Q: What is the starting design, and how does it sit on its target?

A: It is an antibody Fv, with a heavy chain (HC) and a light chain (LC), against an ESAT-6-like protein from Streptomycetaceae.

Target: MAQGQFTMTAQEMLAFAKQIEEAIGKIEAERTKLISTVSGITGGWQGQAASAYTTLQNRVNEDIAKLKESLTAIKHAIELTTKHYASTEEEQKAMFSSAQG

Starting design: VH: EVQLQESGPSLVKPSQTLSLTCSVTGDSISSGFLSWIRKFPGNKLEYMGYIDDDGGAGYHPSLKSRISITRDTSKNQYYLQLNSVTTEDTATYYCASGGADVWGAGTTVTVSS VL: DIVLTQSPATLSVTPGDSVSLSCRASQSILRFLHWYQQKSHESPRLLIKYAKYLVSGIPSRFSGSGSGTDFTLSINSVETEDFGMYFCQQTNEFPFTFGGGTKLEIK

This is the structural model for those sequences.
Amino acid sequence: MAQGQFTMTAQEMLAFAKQIEEAIGKIEAERTKLISTVSGITGGWQGQAASAYTTLQNRVNEDIAKLKESLTAIKHAIELTTKHYASTEEEQKAMFSSAQG
Amino acid sequence: EVQLQESGPSLVKPSQTLSLTCSVTGDSISSGFLSWIRKFPGNKLEYMGYIDDDGGAGYHPSLKSRISITRDTSKNQYYLQLNSVTTEDTATYYCASGGADVWGAGTTVTVSS
Amino acid sequence: DIVLTQSPATLSVTPGDSVSLSCRASQSILRFLHWYQQKSHESPRLLIKYAKYLVSGIPSRFSGSGSGTDFTLSINSVETEDFGMYFCQQTNEFPFTFGGGTKLEIK
Repeated sequence: MAQGQFTMTAQEMLAFAKQIEEAIGKIEAERTKLISTVSGITGGWQGQAASAYTTLQNRVNEDIAKLKESLTAIKHAIELTTKHYASTEEEQKAMFSSAQG
Repeated sequence: EVQLQESGPSLVKPSQTLSLTCSVTGDSISSGFLSWIRKFPGNKLEYMGYIDDDGGAGYHPSLKSRISITRDTSKNQYYLQLNSVTTEDTATYYCASGGADVWGAGTTVTVSS
Repeated sequence: DIVLTQSPATLSVTPGDSVSLSCRASQSILRFLHWYQQKSHESPRLLIKYAKYLVSGIPSRFSGSGSGTDFTLSINSVETEDFGMYFCQQTNEFPFTFGGGTKLEIK
């Protein structure tokens, strides 16, 4: 059966996992900039404006938390798949080295 | 892999300026985001602030009037400056990568006359 | 500022025991809670991020749980290398804050 619609090397899989980790980090960096900036502006706010902002910030943080969970799950799946392929390559290399001998 | 190392004076007199350097070796910091954190005697940790990949910085509100975090990308170095120090600024100072998964070894600074 | 209260302040155990460390936030921090270990004369080491995600390279005997205001770090079968300080940190709101720590020590 032709399973190779496309195949990725262990190196390509690790590079993709690294890109996902970098994206998670960049999302956190942008969130940090936002909450830091607004904290500096809103430190003395009272009333409805402060309450409305807090509600919106909580919604944004919830959505970001869900996005990070999804990206982390994808990264983890890639890392598990890469360990499987790396182990198989080592087994094949050991057999080849043994045969040449 | 990324390694971080703090350097600077171990003793600073009150009212002077504390200046520390964080040197980054190995890989670059992937997010471009670097934090300064200090640990006081008695095991209290304080997040002092950060500098992002655009050179923008954010500071703890209690330090905002006297702290500066900067960088020199050509040297792969990050800097902490804390003005008008008192004995209450005696602490171990750390730099850490954006996800705080890599920390420097820390440098202990005593503020004393 | 969000206050994180860690309990107990000190936990004395024998290697092989299973333990739980508590971190309670003064208001909801969703899942933006991270756990660090710091041994004597070492820098802090990140163990768990976003309440439950084990950092690569950290032994699987460590686990995290919780959301909102109540969070737990669990160590299943404590090993001698696990003794030291444990800190929680929140990154839901700026300024980011840390708990006061729990000391895990040999009985």

All structures and binding effects here come from computer prediction, not laboratory measurement. Numbering is sequential along each chain, and residues without HC or LC belong to the target.

The site is helical. HC loops cover the stretch from Gly25 to Ser36, with aspartates pairing with Lys26 and Lys33. LC loops reach from Arg31 and Ile35 across to the stretch from Asn61 to Thr72.

Q: What does glycine in place of LC Phe94, in CDR-L3, do?

A: The variant is predicted to bind more weakly. The phenylalanine lies against Ile35 and Ser36, and its backbone hydrogen-bonds to Ser39. Glycine removes the ring and probably loosens the loop, though the variant cannot be placed reliably enough to read its contacts.

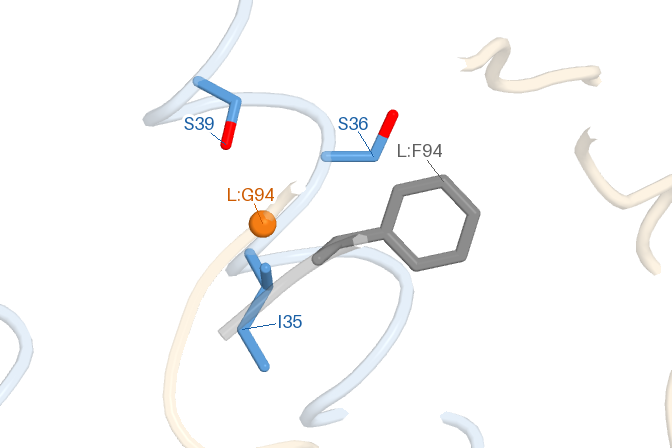
Glycine in place of LC Phe94 beside Ile35, Ser36 and Ser39, with the old side chain gray, the new residue orange and target residues blue. Each close-up shows one of several predicted models, with close polar atoms joined by dashes; the discussion ignores those that don't recur across predictions.

Q: And asparagine in place of both HC Asp54 and LC Phe94?

A: This pair is predicted to bind more weakly, and its position on the target is uncertain. It removes the charge that pairs with Lys33 and the ring that covers Ile35, so either loss could be responsible.

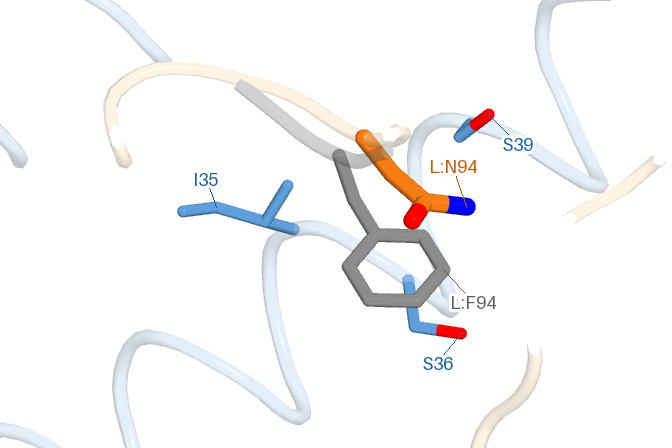
Asparagine in place of LC Phe94, with the target's Ile35, Ser36 and Ser39.

Q: What about threonine in place of HC Gly99, in CDR-H3?

A: Predicted binding is about the same. The glycine has no lasting contact, and threonine only grazes Glu28 and Thr32, apparently too lightly to matter.

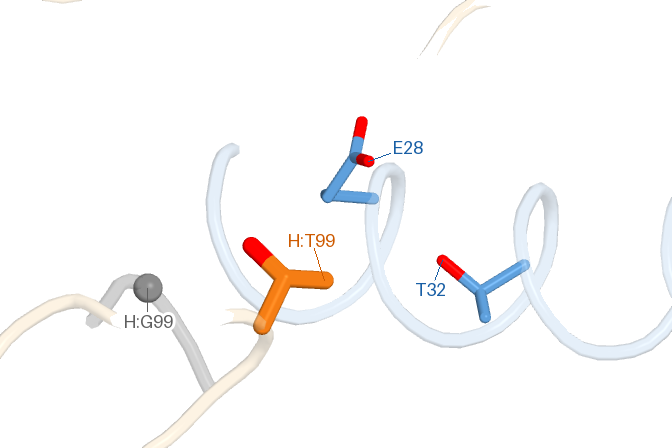
Threonine in place of HC Gly99 near the target's Glu28 and Thr32, with the old binder overlaid on the new pose.

Q: How does isoleucine in place of HC Phe33 fare, with glutamine in place of LC Glu93?

A: The variant is predicted to bind more tightly and becomes the running best. In CDR-H1, isoleucine covers Ala29 and Thr32 as the ring does. Glutamine sheds a charge and brushes Thr54 as well as Ile35 and Gln57. LC Phe94 gains packing on Ser39, while HC Asp53 loses its salt bridge to Lys26. These shifts do not single out either mutation.

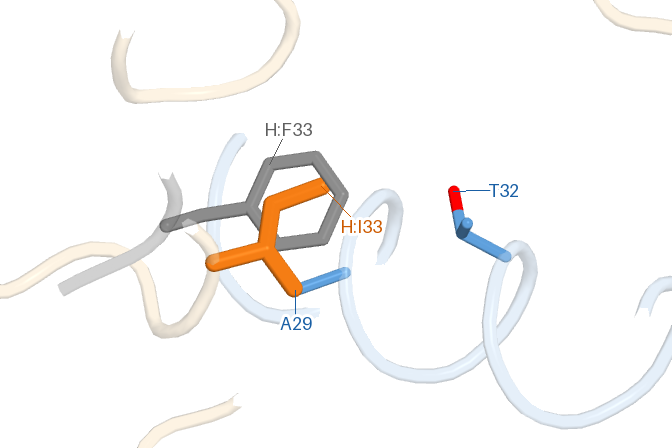
Isoleucine in place of HC Phe33, with the target's Ala29 and Thr32.

Q: Suppose methionine goes in place of HC Gly58, threonine in place of both HC Asp101 and LC Tyr53, and valine in place of LC Gln93?

A: That combination is predicted to bind much more weakly. Methionine gains packing on Ser36, HC position 101 stays off the target, and valine makes only glancing contact. LC Thr53 gives up the tyrosine's packing on Glu69 and Thr72, and LC Phe94 slips off Ile35. The lost packing may contribute, but no cause is isolated.

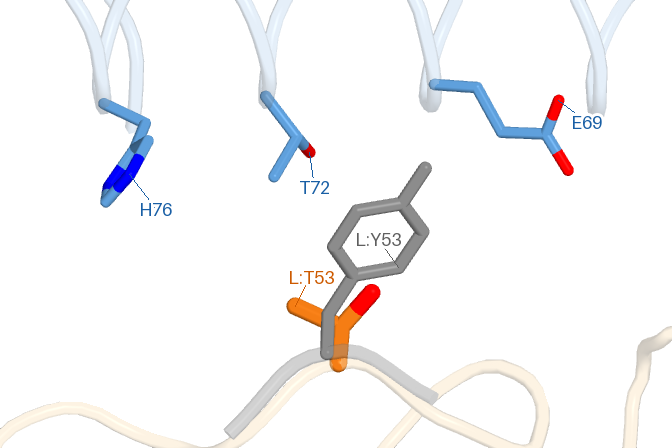
Threonine in place of LC Tyr53, with the target's Glu69, Thr72 and His76.

Q: What happens with threonine in place of HC Ser30?

A: The prediction is essentially unchanged. Both side chains merely skim Glu22 and Lys26, leaving an extra methyl group little to do.

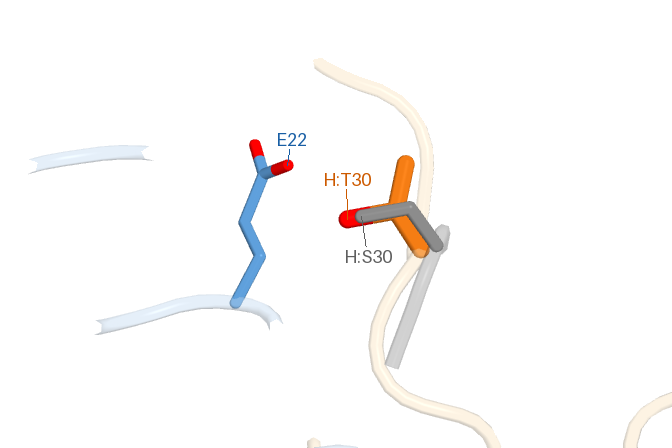
Threonine in place of HC Ser30, with the target's Glu22.

Q: And threonine in place of HC Ser30 together with isoleucine in place of HC Ser31, lysine in place of LC Arg31 and methionine in place of LC Phe94?

A: Together they are predicted to bind more weakly. Lysine preserves the salt bridge to Glu69, but isoleucine loses the serine's contact with Gly25. Methionine holds Ile35 while letting go of Ser36 and Ser39, suggesting that a flexible chain covers this patch less well than a ring.

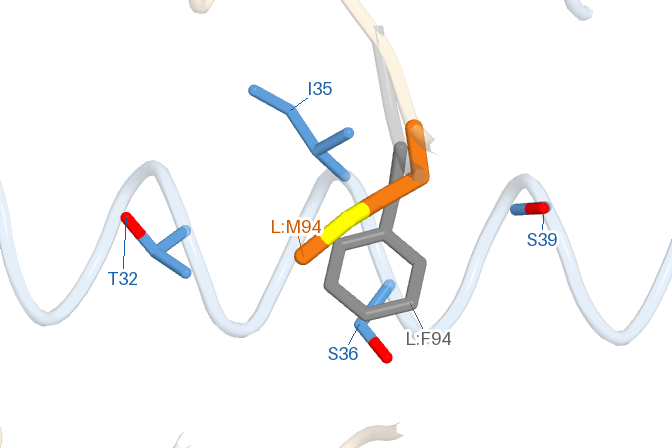
Methionine in place of LC Phe94, with the target's Thr32, Ile35, Ser36 and Ser39.

Q: What does leucine in place of LC Phe32, in CDR-L1, do?

A: It is predicted to bind more weakly. The ring spans the target's Arg31, Asn61 and Ala65, whereas leucine keeps only Asn61. Neighbouring LC Leu30 also loses Asn61, and a new salt bridge from HC Asp27 to Lys18 apparently does not compensate.

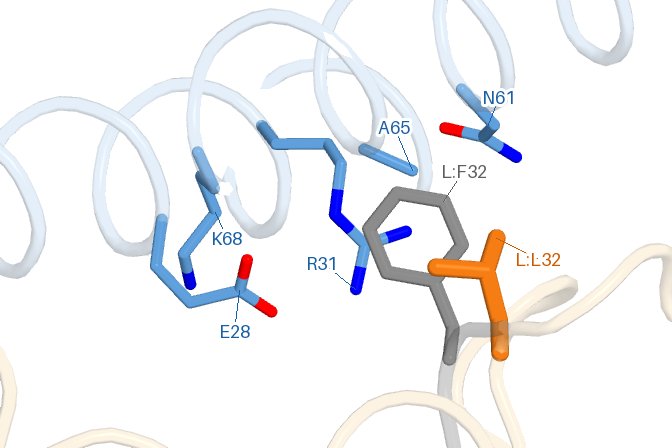
Leucine in place of LC Phe32, with the target's Arg31, Asn61 and Ala65.

Q: And tyrosine in place of LC Phe32?

A: With tyrosine, the design is predicted to bind more tightly, making this the running best. The ring keeps its packing, and the added hydroxyl allows hydrogen bonds to the backbone of Asn61 and Ala65. These seem to outweigh the loss of HC Ile33's contact with Thr32 and LC Tyr50's hydrogen bond to Glu28.

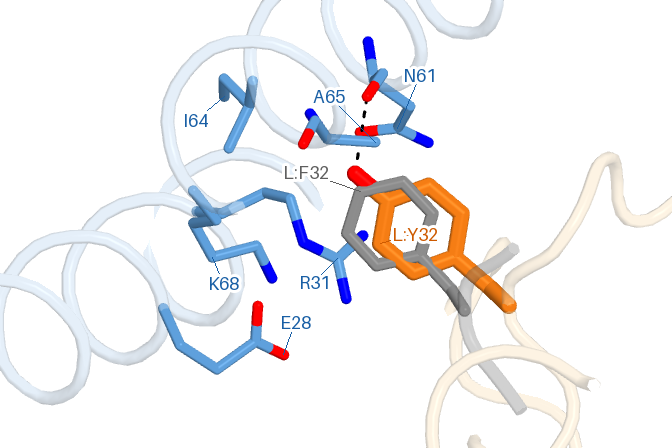
Tyrosine in place of LC Phe32, with the target's Arg31, Asn61, Ile64 and Ala65.

Q: What about valine in place of HC Ser31, glutamine in place of LC Leu30, lysine in place of LC Arg31 and serine in place of LC Thr91?

A: Predicted binding holds about level. Serine retains the hydrogen bonds to the target's Arg31, and glutamine trades packing on Asn61 and Glu62 for a hydrogen bond to the Asn58 backbone. Valine loses Gly25, lysine hardly reaches Glu69, and LC Asn92 loses side-chain hydrogen bonds, while HC Ile33 regains Thr32. The contacts do not fully explain why this evens out.

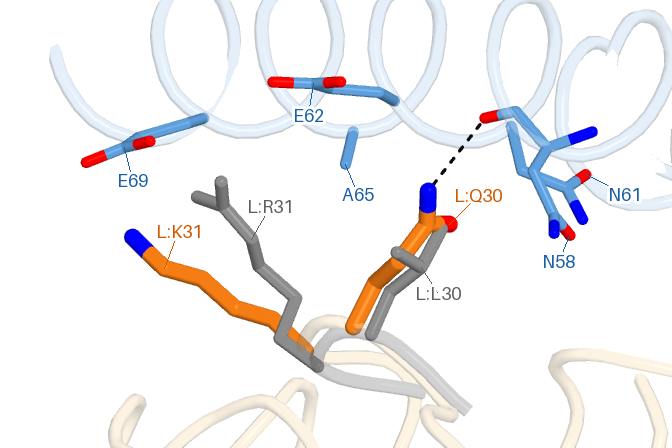
Glutamine in place of LC Leu30 and lysine in place of LC Arg31, with the target's Asn58, Asn61, Glu62 and Glu69.

Q: How does histidine in place of LC Phe94 fare?

A: The variant is predicted to bind more weakly. Histidine packs on Ser36 and Ser39 and hydrogen-bonds to the latter, but leaves Ile35, which probably prefers a larger, less polar ring. HC Asp54 also loses its salt bridge to Lys33.

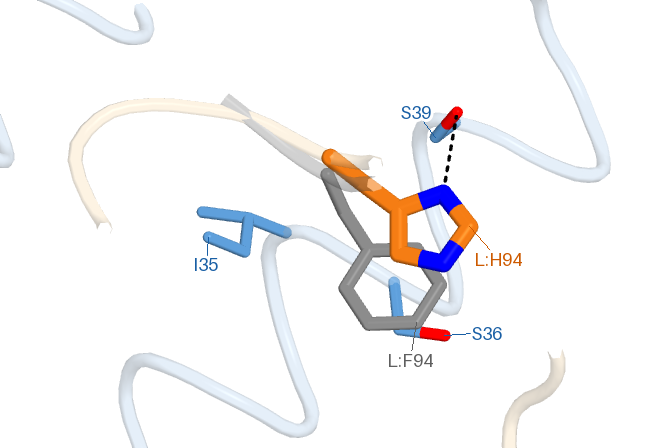
Histidine in place of LC Phe94, with the target's Ile35, Ser36 and Ser39.

Q: What about phenylalanine in place of HC Gly32, lysine in place of LC Leu30, methionine in place of LC Tyr32 and serine in place of LC Asn92?

A: This set is predicted to bind far more weakly. Phenylalanine gains packing on Lys26, but lysine makes no lasting contact, methionine keeps only the target's Arg31, and serine loses the side-chain hydrogen bonds to Asn58 and Asn61. Much of the hold around Asn61 disappears at once, which plausibly explains the drop.

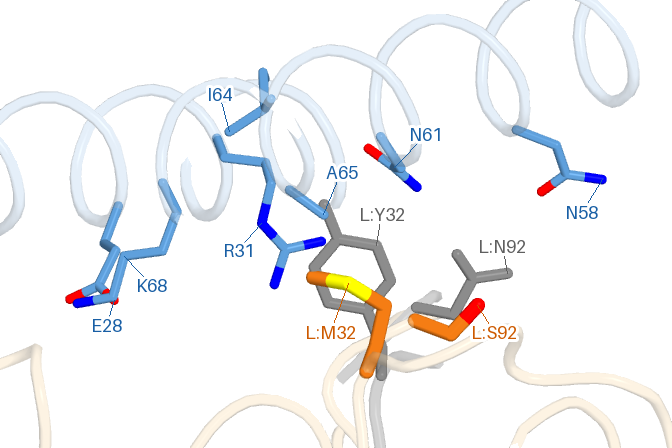
Methionine in place of LC Tyr32 and serine in place of LC Asn92, with the target's Arg31, Asn58, Asn61 and Ala65.

Q: And tryptophan in place of both HC Gly32 and LC Tyr32?

A: The pair is predicted to bind much more weakly. The HC tryptophan finds no stable partner. The LC one extends to Ile64 and Lys68 but loses the hydrogen bond to Ala65. HC Ser31 comes off Gly25 and LC Leu30 off Asn61, so either bulky ring may be crowding its neighbours.

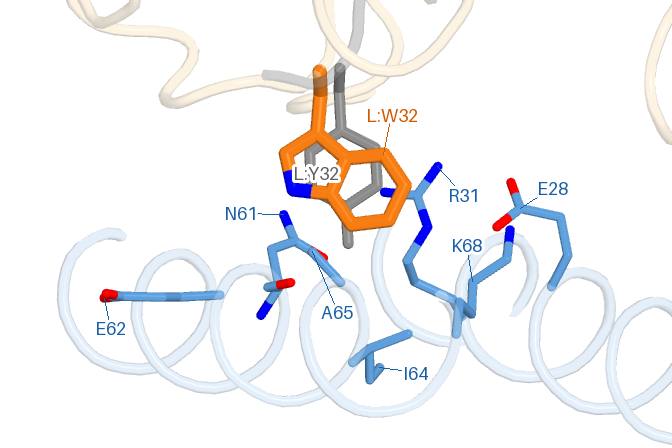
Tryptophan in place of LC Tyr32, with the target's Arg31, Asn61, Ile64, Ala65 and Lys68.

Q: What follows from tyrosine in place of HC Gly32, threonine in place of HC Gly99, glutamate in place of LC Tyr53 and isoleucine in place of LC Phe96?

A: The result is predicted to bind more tightly, and all four mutations pass into the running best. Where glycine offers no contact, HC Tyr32 lies on Gly25 and Lys26 and hydrogen-bonds to the Glu22 backbone. HC Thr99 and HC Ile33 both pack on the target's Thr32. Meanwhile LC position 53 gives up Glu69, LC position 96 gives up Thr32 and Ile35, and HC Ser31 leaves Gly25. The new tyrosine is a plausible contributor, but its effect is not isolated.

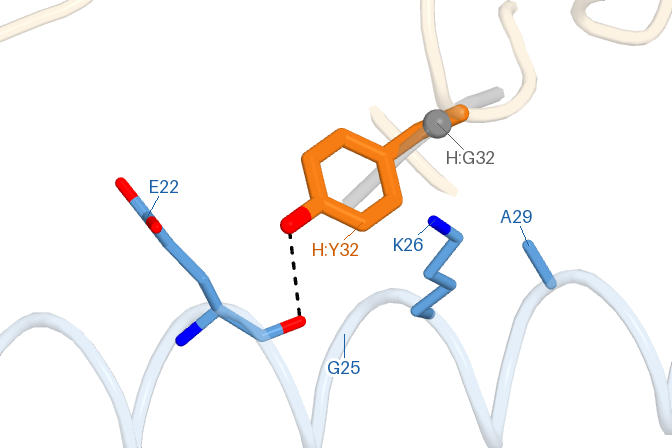
Tyrosine in place of HC Gly32, with the target's Glu22, Gly25, Lys26 and Ala29.

Q: What does glycine in place of LC Tyr32 do?

A: This single mutation is predicted to bind far more weakly. The tyrosine's packing on the target's Arg31, Asn61 and Ala65 vanishes, along with its hydrogen bonds. LC Leu30 and HC Thr99 also lose packing, suggesting that the ring helps seat the wider interface.

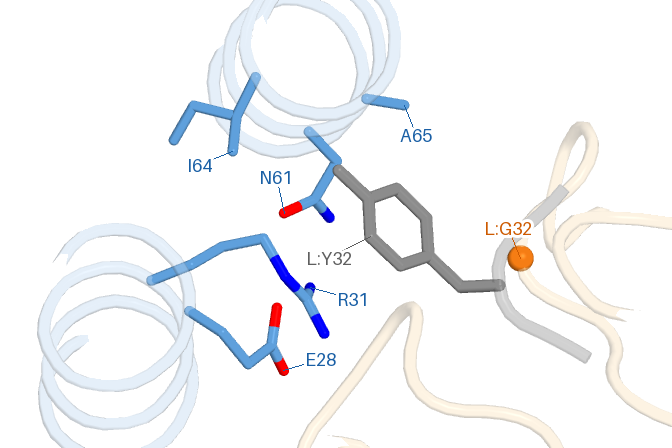
Glycine in place of LC Tyr32, with the target's Arg31, Asn61, Ile64 and Ala65.

Q: And histidine in place of both HC Tyr50 and LC Phe94, with tyrosine in place of LC Arg31 and asparagine in place of LC Tyr32?

A: The variant is predicted to bind much more weakly, and its placement is unreliable. It replaces three rings that pack on the target and an arginine that pairs with Glu62 and Glu69, so the cost cannot be divided among them.

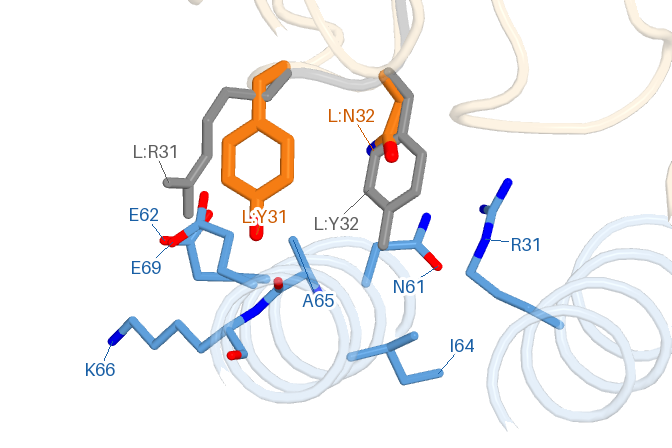
Asparagine in place of LC Tyr32 and tyrosine in place of LC Arg31, overlaid on the earlier design's pose near the target's Asn61, Glu62, Ala65 and Glu69.

Q: What about phenylalanine in place of HC Tyr50, in CDR-H2?

A: Predicted binding stays much the same. The ring still rests on Thr32, Lys33 and Ser36. Its hydrogen bond to Ser36 goes, while HC Asp53 regains a salt bridge to Lys26, so this hydroxyl appears dispensable.

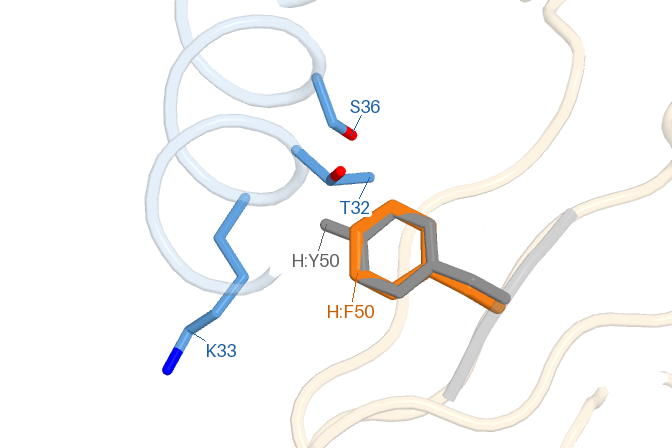
Phenylalanine in place of HC Tyr50, with the target's Thr32, Lys33 and Ser36.

Q: And arginine in place of HC Asp53, methionine in place of LC Arg31, glutamate in place of LC Thr91 and histidine in place of LC Phe94?

A: These are predicted to bind far more weakly. Glutamate gains a salt bridge to the target's Arg31, but the new arginine loses the bridge to Lys33, and methionine trades those to Glu62 and Glu69 for packing on Ala65. Histidine loses Ser36. The pose shifts, and HC Tyr32 and HC Ile33 lose packing, so the new charge pair seems a poor exchange.

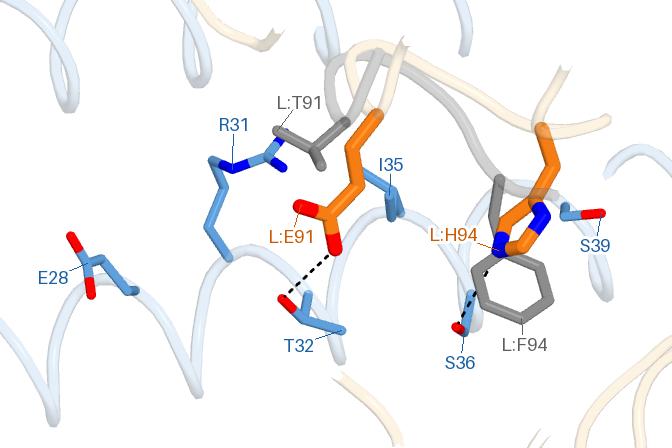
Histidine in place of LC Phe94 and glutamate in place of LC Thr91, with the target's Arg31, Thr32, Ile35, Ser36 and Ser39.

Q: Which design is best overall?

A: The one carrying HC Tyr32, Ile33 and Thr99 with LC Tyr32, Glu53, Gln93 and Ile96. It is predicted to bind much more tightly than the starting design, with a confidently modelled interface.

Final design: VH: EVQLQESGPSLVKPSQTLSLTCSVTGDSISSYILSWIRKFPGNKLEYMGYIDDDGGAGYHPSLKSRISITRDTSKNQYYLQLNSVTTEDTATYYCASGTADVWGAGTTVTVSS VL: DIVLTQSPATLSVTPGDSVSLSCRASQSILRYLHWYQQKSHESPRLLIKYAKELVSGIPSRFSGSGSGTDFTLSINSVETEDFGMYFCQQTNQFPITFGGGTKLEIK

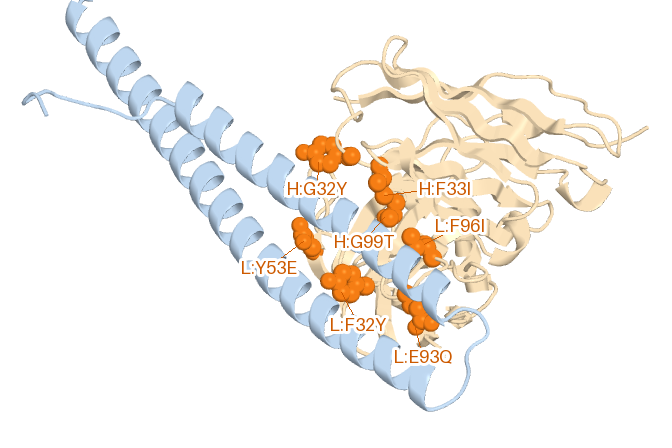
The whole final complex, with the target pale blue, the binder pale orange and side chains that differ from the start as orange spheres.

Q: What does this target want from a binder?

A: The predictions most clearly favor tyrosine at LC position 32, packing between the target's Arg31, Asn61 and Ala65 and hydrogen-bonding to the helix backbone. They also favor phenylalanine at LC position 94, covering Ile35, Ser36 and Ser39. At HC position 50, tyrosine and phenylalanine serve about equally.

With less certainty, since these changed only in groups, they favor HC Tyr32 over Gly25 and Lys26, and HC Ile33 on Ala29 and Thr32. The best design also keeps HC aspartates facing Lys33, LC Arg31 facing Glu62 and Glu69, and hydrogen-bonding side chains at LC positions 91 and 92.

The predictions argue against shrinking or making more polar the ring at LC position 94, removing the ring at LC position 32, or putting tryptophan at position 32 of both chains. Extra contacts alone are no guarantee of tighter predicted binding, especially when existing ones are lost.